# A nanobody against a Devosia DUF6894 protein

The starting design is a nanobody whose binding loops lie across helix, strand and loop residues of its target, a DUF6894 domain-containing protein from Devosia.

Target sequence: MPRYFFHVRDGQYLPDLSGTLCESDEQARAQAISAASEMIVQLGARFFDLRGWQMRVEEEGGRPLFTLYFSGLIVAAE

Starting design: QVQLVESGGGLVQAGGSLTLSCVASGRTDVIIGMGWFRQAPGKEREFVAAINWALDVTNYADSVKGRFTISRDDAKNTVYLQMNSLKPEETAVYYCAARTTWFGFRKPEAYAYWGQGTQVTVSS

Predicted starting complex, target first:
């Protein structure tokens, strides 16, 4: 099974140094969504204190797959 | 690679408090979260609490919410479990664990490194 790395940036860089075996790119996408959802829910309102949250996923050997981006914008009066 | 050492266990009366500590050493840069599990004799390890290196986000088992608090001191590579209002059924060996992946923080299988455990005994 291919190994995938799930690197997080939430105001600081949190590299995935161990990686996870997934059967396919599709499984890696599902895993990334699951992990992101869990992390964002636990952040709650603090999510808006971030200047964006991202997870960059690559296969072992460096092949990039995708990047998840989540952000919220508080609308300023003026 | 990664070594985890728990301390702070002991005997306490029901309603009492204890603070457990877990010191991580070795290749701690691979750690992205740590947690506490407990195991009573003859039972499977069960999830107690976890803290995520992403903004120190915390999670608790329903049975301990509001009574237990997990925290960390990054400068000391230490994670703490403050246990308040302890109940006799919480008598168990408490294990510190470290995970290196973002998945499954409630499952023991997601944790690559484990401490040797510290006994907590809550008397009636």
């Amino acid at each position: 099974m291919p190994r995938y790395f799930f690197h997080v940036r939430d105001g600081q860089y949190l590299p995935d140094l161990s990686g996870t075996l997934c059967e396919s790119d599709e499984q890696a996408r599902a895993q990334a969504i699951s992990a992101a959802s869990e992390m964002i829910v636990q952040l709650g309102a603090r999510f808006f204190d971030l200047r964006g949250w991202q997870m960059r996923v690559e296969e072992e050997g460096g092949r990039p797959l995708f990047t998840l981006y989540f952000s919220g914008l508080i609308v300023a009066a003026e | 690679q990664v070594q985890l050492v728990e301390s702070g266990g002991g005997l306490v009366q029901a309603g009492g408090s204890l603070t457990l500590s877990c010191v991580a050493s070795g290749r701690t840069d691979v750690i992205i979260g740590m947690g506490w599990f407990r195991q009573a004799p003859g039972k499977e390890r069960e999830f107690v609490a976890a803290i995520n290196w992403a903004l120190d986000v915390t999670n608790y088992a329903d049975s301990v919410k509001g009574r237990f608090t997990i925290s960390r001191d990054d400068a000391k590579n230490t994670v703490y479990l403050q246990m308040n209002s302890l109940k006799p059924e919480e008598t168990a060996v408490y294990y510190c664990a470290a995970r290196t992946t973002w998945f499954g923080f409630r499952k023991p299988e997601a944790y690559a490194y484990w401490g040797q455990g510290t006994q907590v005994t809550v008397s009636s």

In the binder's CDR3, Trp102 rests among target Phe6, Val8, Leu14 and Met39, with Phe103 alongside. CDR2 meets the surface around target Asp10, Gln42 and Leu43, while Asp29 in CDR1 touches target Leu17. Numbering runs sequentially along each chain. Every structure and outcome here is a computed prediction, and none has been measured.

## 1. Phe103Met

Is Phe103Met a predicted gain, loss or wash? A loss. The binder's Phe103 lies against target Phe6, Thr20, Gln31 and Ala35, but the methionine variant cannot be placed reliably. A flexible chain may be a poor substitute for a flat ring, even though both are hydrophobic. The starting design remains the current lead.

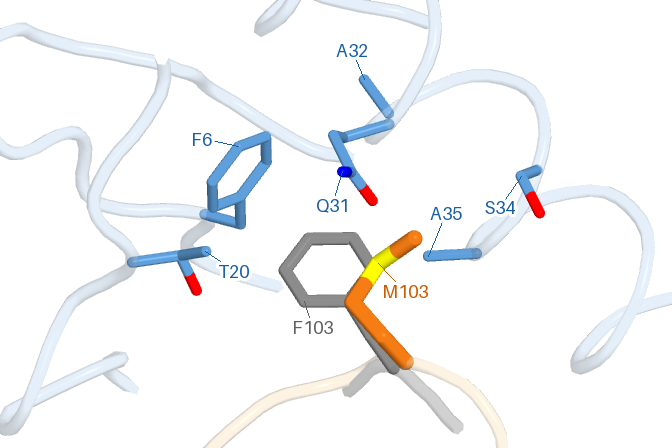
Phe103Met, with the old side chain in gray, the new one in orange, and target residues including Phe6, Thr20 and Ala35 in blue. Dashes in these pictures mark polar contacts in a single prediction; the text follows the consensus of the predictions, so the two can differ.

## 2. Ala54Leu

With Ala54Leu, is predicted binding tightened or loosened? Loosened, by the look of it. Ala54 in CDR2 only grazes target Asp10, Leu14 and Met39, and leucine leaves the binding arrangement uncertain. Light contact need not mean spare room: the larger side chain may crowd these neighbors.

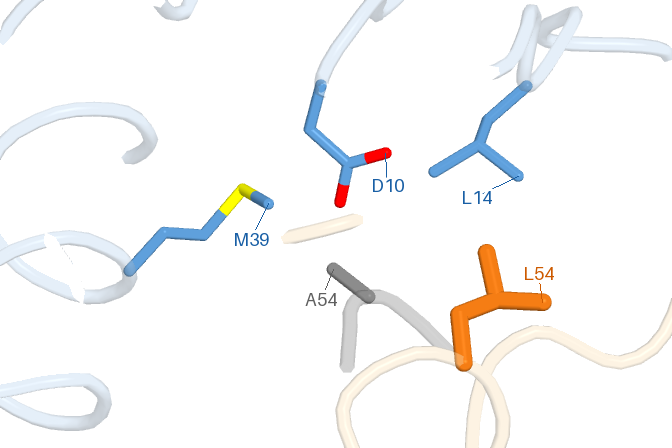
Ala54Leu beside target Asp10, Leu14 and Met39.

## 3. Phe103Gln

Is the Phe103Gln variant expected to bind more tightly than the current lead? No; predicted binding is weaker. The ring's fit against target Phe6 and Ala35 gives way to an unsettled pose. A polar amide probably gains too little on this patch to repay the cost of shedding water.

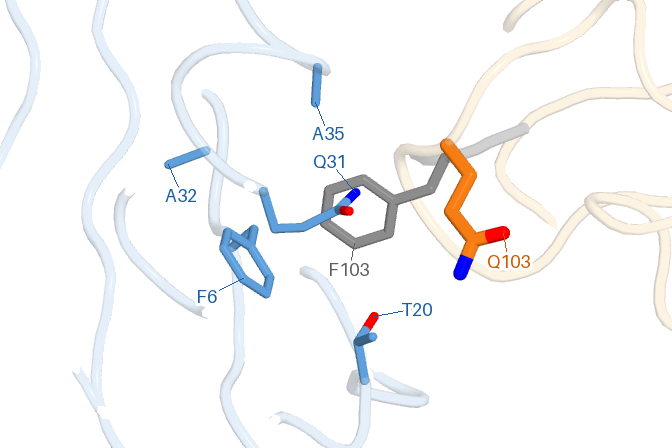
Phe103Gln among target Phe6, Thr20, Gln31 and Ala35.

## 4. Thr58Met and Phe103Ile

Taken together, are Thr58Met and Phe103Ile a gain, loss or wash? A predicted loss. Thr58 in CDR2 hardly reaches target Gln42, whereas Phe103 is well seated, and neither replacement has a dependable position. Losing the ring is a plausible cause, though the two effects cannot be separated.

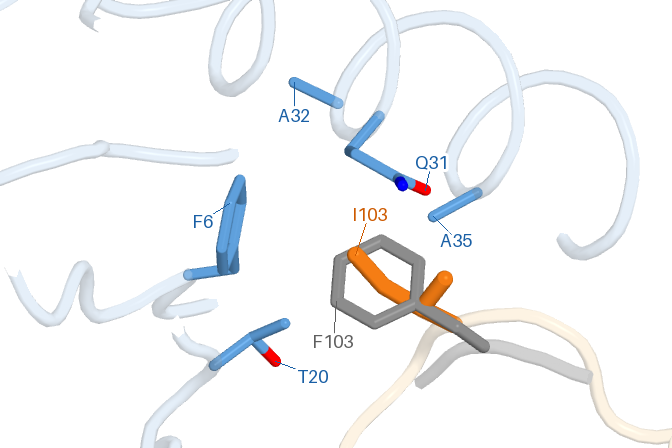
Phe103Ile with target Phe6, Thr20, Gln31 and Ala35.

## 5. Leu55Phe and Thr100Trp

Do Leu55Phe and Thr100Trp tighten or loosen modelled binding? They appear to loosen it. Leu55 in CDR2 nestles against target Asp10, Leu43 and Leu50, with a backbone hydrogen bond to target Arg46. Thr100 in CDR3 skims target Asp16 and Ser18. With both enlarged, no clear pose emerges, and either could be too bulky.

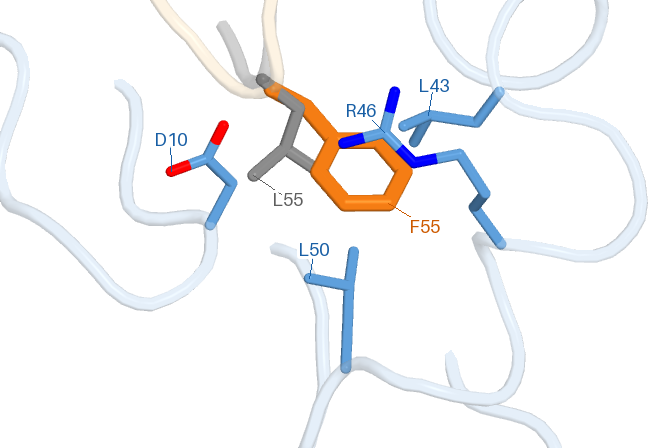
Leu55Phe, overlaid on the earlier design's pose, with target Asp10, Leu43, Arg46 and Leu50.

## 6. Val57Ile

Does the Val57Ile variant bind more tightly in the prediction? No, binding is essentially unchanged. Both side chains at this CDR2 position lean on target Gln42 and Leu43, as suits their similar branched shapes. The binder's Trp102 also picks up target Met55, without evident benefit. The starting design stays the current lead.

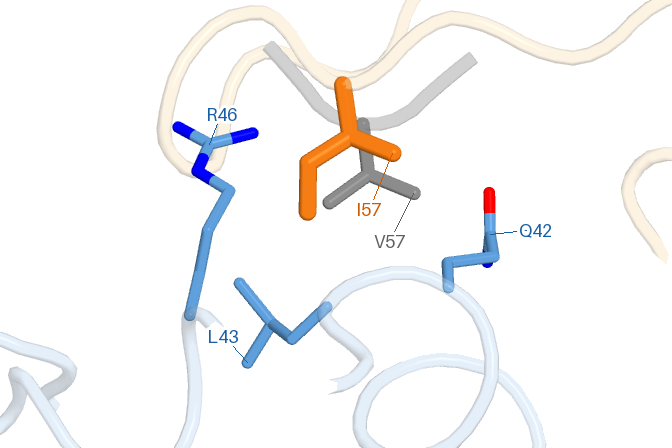
Val57Ile next to target Gln42, Leu43 and Arg46.

## 7. Val30Pro and Phe103Leu

What about Val30Pro with Phe103Leu: gain, loss or wash? A computed loss. Val30 in CDR1 brushes target Leu17 and Ser18, and Phe103 sits against the patch around target Phe6; the variant's placement is doubtful. Proline may constrain the loop, or leucine may cover the patch less well than a ring.

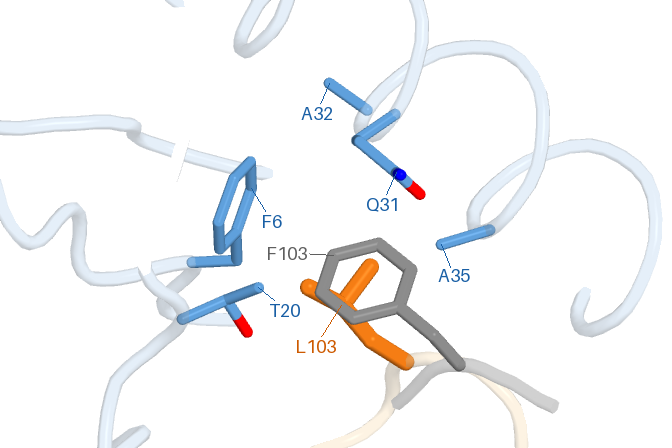
Phe103Leu near target Phe6, Thr20, Gln31 and Ala35.

## 8. Ile32Leu

With Ile32Leu, is predicted binding tightened or loosened? Tightened, and by a large margin. This variant becomes the current lead.

The contacts do not explain why. Either residue at this CDR1 position only just reaches target Pro15. Elsewhere, the binder's Asn59 stops packing against target Gln42, and its Trp102 gains target Met55, but that same gain accompanies Val57Ile without helping. Moving the side chain's branch point may help the binder's own loops settle.

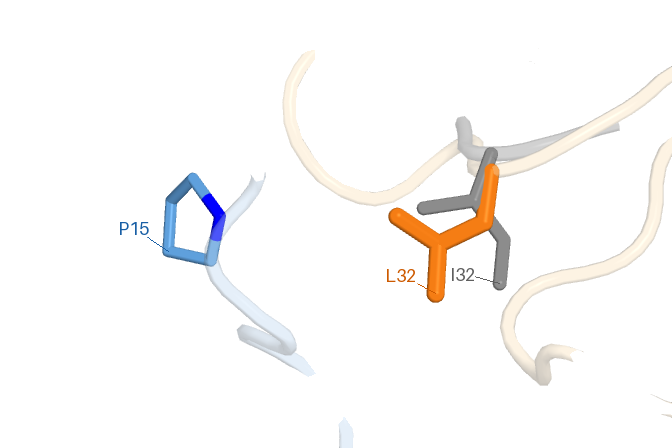
Ile32Leu beside target Pro15.

## 9. Trp102Asp

Is the Trp102Asp variant expected to bind more tightly than the current lead? No; predicted binding is far weaker. The binder's Trp102 hydrogen-bonds to the backbone of target Phe6 and presses against that residue, Val8, Leu14, Met39 and Met55. With aspartate, no convincing pose remains. A small, charged group seems ill suited to filling this greasy pocket.

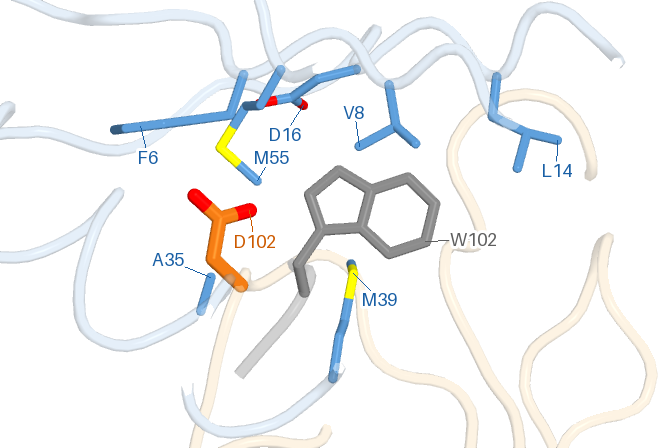
Trp102Asp, overlaid on the earlier design's pose, with target Phe6, Val8, Leu14, Met39 and Met55.

## 10. Thr101Leu

Is Thr101Leu a gain, loss or wash? A predicted wash. In CDR3, leucine settles against target Thr20, which threonine only grazes. The binder's Val30 and Thr100 also close in on target Leu17 and Ser18, respectively. Added contact does not by itself improve a design, and the change is not kept.

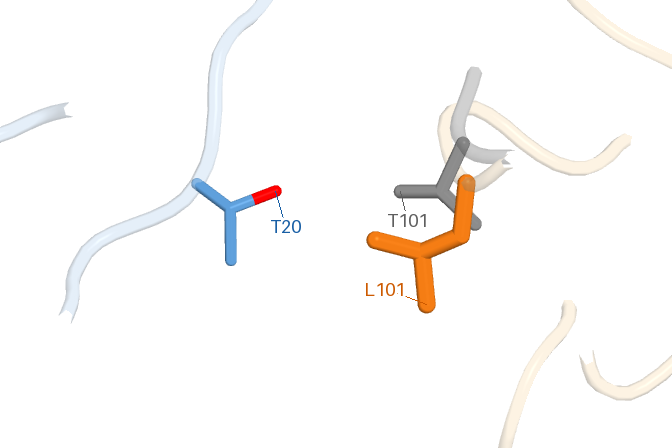
Thr101Leu beside target Thr20.

## 11. Asn52Leu and Thr101His

Do Asn52Leu and Thr101His tighten or loosen modelled binding? They tighten it, by the look of it, and both join Ile32Leu in the current lead.

Asn52 in CDR2 makes only faint contact with target Met39 and Gln42, whereas leucine packs against Met39, a good hydrophobic match. The binder's His101, like the threonine before it, scarcely meets target Thr20, and its Asn59 gains a hydrogen bond and packing with target Gln42. Leucine offers the more visible explanation, but neither change is tested alone.

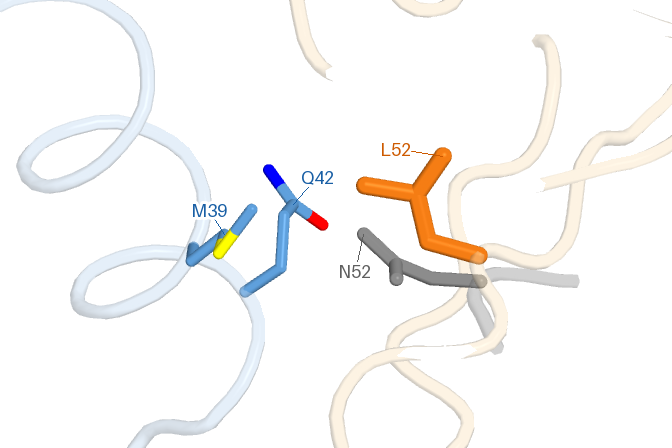
Asn52Leu with target Met39 and Gln42.

## 12. Asn59Ser and Phe103Leu

Does the variant with Asn59Ser and Phe103Leu bind more tightly in the prediction? No; binding is weaker. The shorter serine in CDR2 gives up the hydrogen bond and close contact with target Gln42. Leu103 keeps target Ala35 and adds Ser34, but loses Phe6, Thr20 and Gln31. Either loss could matter, and a new contact between binder Val30 and target Leu17 does not compensate.

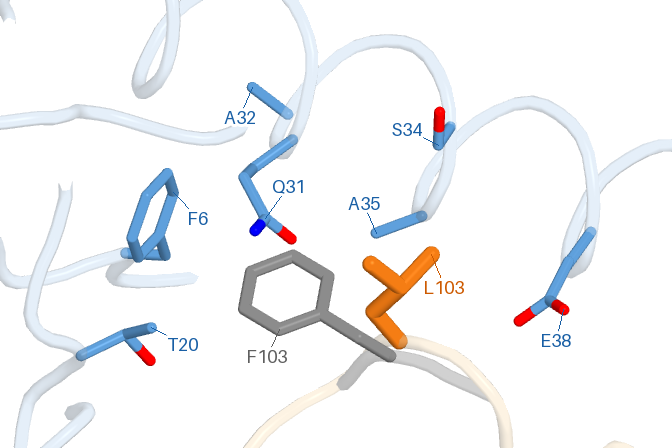
Phe103Leu among target Phe6, Thr20, Gln31, Ser34 and Ala35.

## 13. Ala54Tyr and Phe103Leu

Are Ala54Tyr and Phe103Leu a gain, loss or wash? A large predicted loss. In the current lead, Ala54 already rests on target Met39 and Phe103 reaches target Phe6; the variant has no trustworthy pose. Tyrosine may overfill a narrow space while leucine leaves the ring's site partly empty.

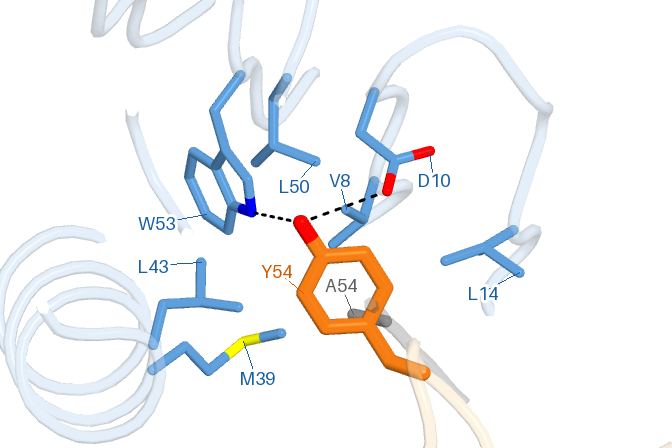
Ala54Tyr with target Asp10, Leu14, Met39 and Trp53.

## 14. Leu55Gly

With Leu55Gly, is predicted binding tightened or loosened? Seemingly neither. Glycine gives up the packing against target Asp10, Leu43 and Leu50, and binder Ala54 loses target Met39. Yet position 55 keeps its backbone hydrogen bonds to target Asp10 and Arg46, suggesting that the backbone matters more here than the side chain. The current lead retains leucine.

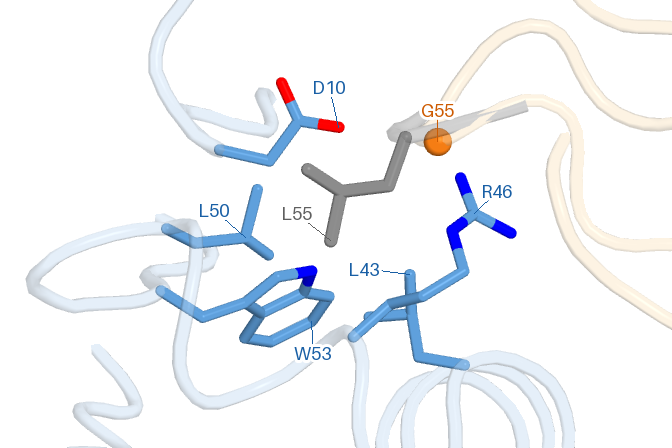
Leu55Gly near target Asp10, Leu43, Arg46 and Leu50.

## 15. Ala54Ser

Is the Ala54Ser variant expected to bind more tightly? Yes, and it becomes the current lead. Serine trades alanine's contact with target Met39 for hydrogen bonds to target Asp10 and Trp53. Its hydroxyl probably finds polar partners without demanding much room.

Nearby, the binder's own Trp53 gains a backbone hydrogen bond to target Gln12. Binder Leu55 now touches target Trp53, and binder Val30 meets target Leu17, although binder Asn59 lets go of target Gln42.

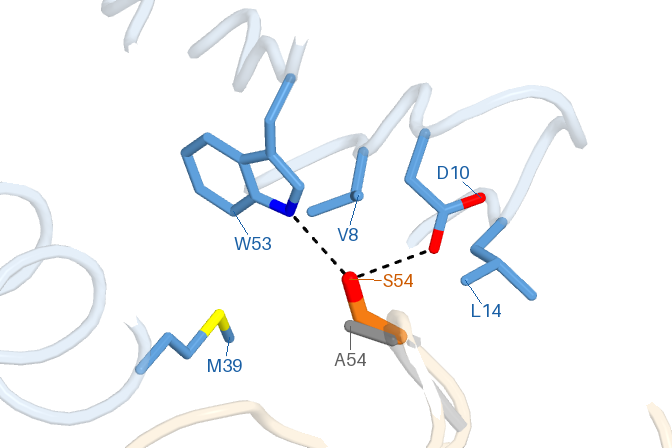
Ala54Ser among target Asp10, Leu14, Met39 and Trp53.

## 16. Ser54Leu and Trp102Phe

How do Ser54Leu and Trp102Phe come out: gain, loss or wash? A large computed loss. Leucine's side chain cannot make serine's hydrogen bonds to target Asp10 and Trp53. Phenylalanine lacks the ring NH that tryptophan can offer the backbone of target Phe6, and has less surface for the pocket. The variant cannot be positioned with confidence, and each change's share is unknown. Neither is kept.

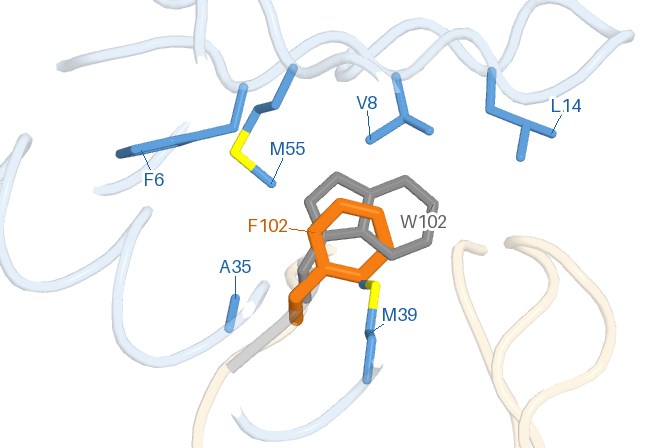
Trp102Phe, overlaid on the earlier design's pose, with target Phe6, Val8, Leu14, Met39 and Met55.

## What does this target want from a binder?

The best design carries Ile32Leu, Asn52Leu, Ala54Ser and Thr101His. It has a confidently modelled interface and is predicted to bind far better than the starting design.

Final design: QVQLVESGGGLVQAGGSLTLSCVASGRTDVILGMGWFRQAPGKEREFVAAILWSLDVTNYADSVKGRFTISRDDAKNTVYLQMNSLKPEETAVYYCAARTHWFGFRKPEAYAYWGQGTQVTVSS

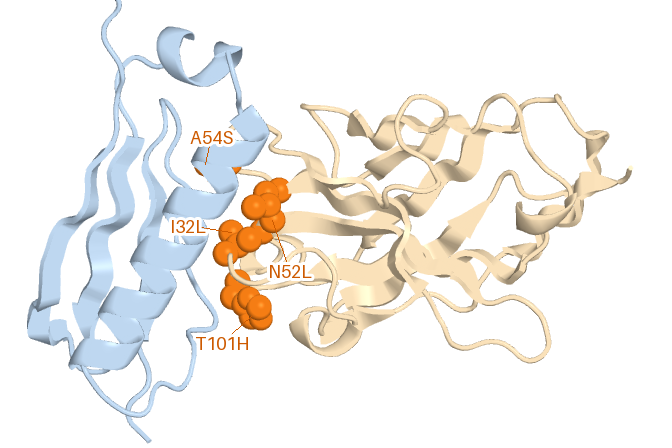
The final complex, with the target in pale blue, the binder in pale orange and side chains that differ from the start as orange spheres.

The predictions favor aromatic anchors in CDR3: tryptophan at 102, which fills a hydrophobic pocket and bonds to the target's backbone, and phenylalanine at 103, against target Phe6, Thr20, Gln31 and Ala35.

In CDR2, they favor a small hydrogen-bonding side chain, serine, at 54, and a backbone at 55 that reaches target Asp10 and Arg46. Leucine or glycine serves at 55, and valine or isoleucine at 57. Leucine at 52, against target Met39, is favored together with histidine at 101. In CDR1, leucine at 32 is strongly preferred to isoleucine despite hardly touching the target.

The predictions argue against giving up the ring at 103, putting aspartate in place of Trp102, and adding a bulky side chain at 54.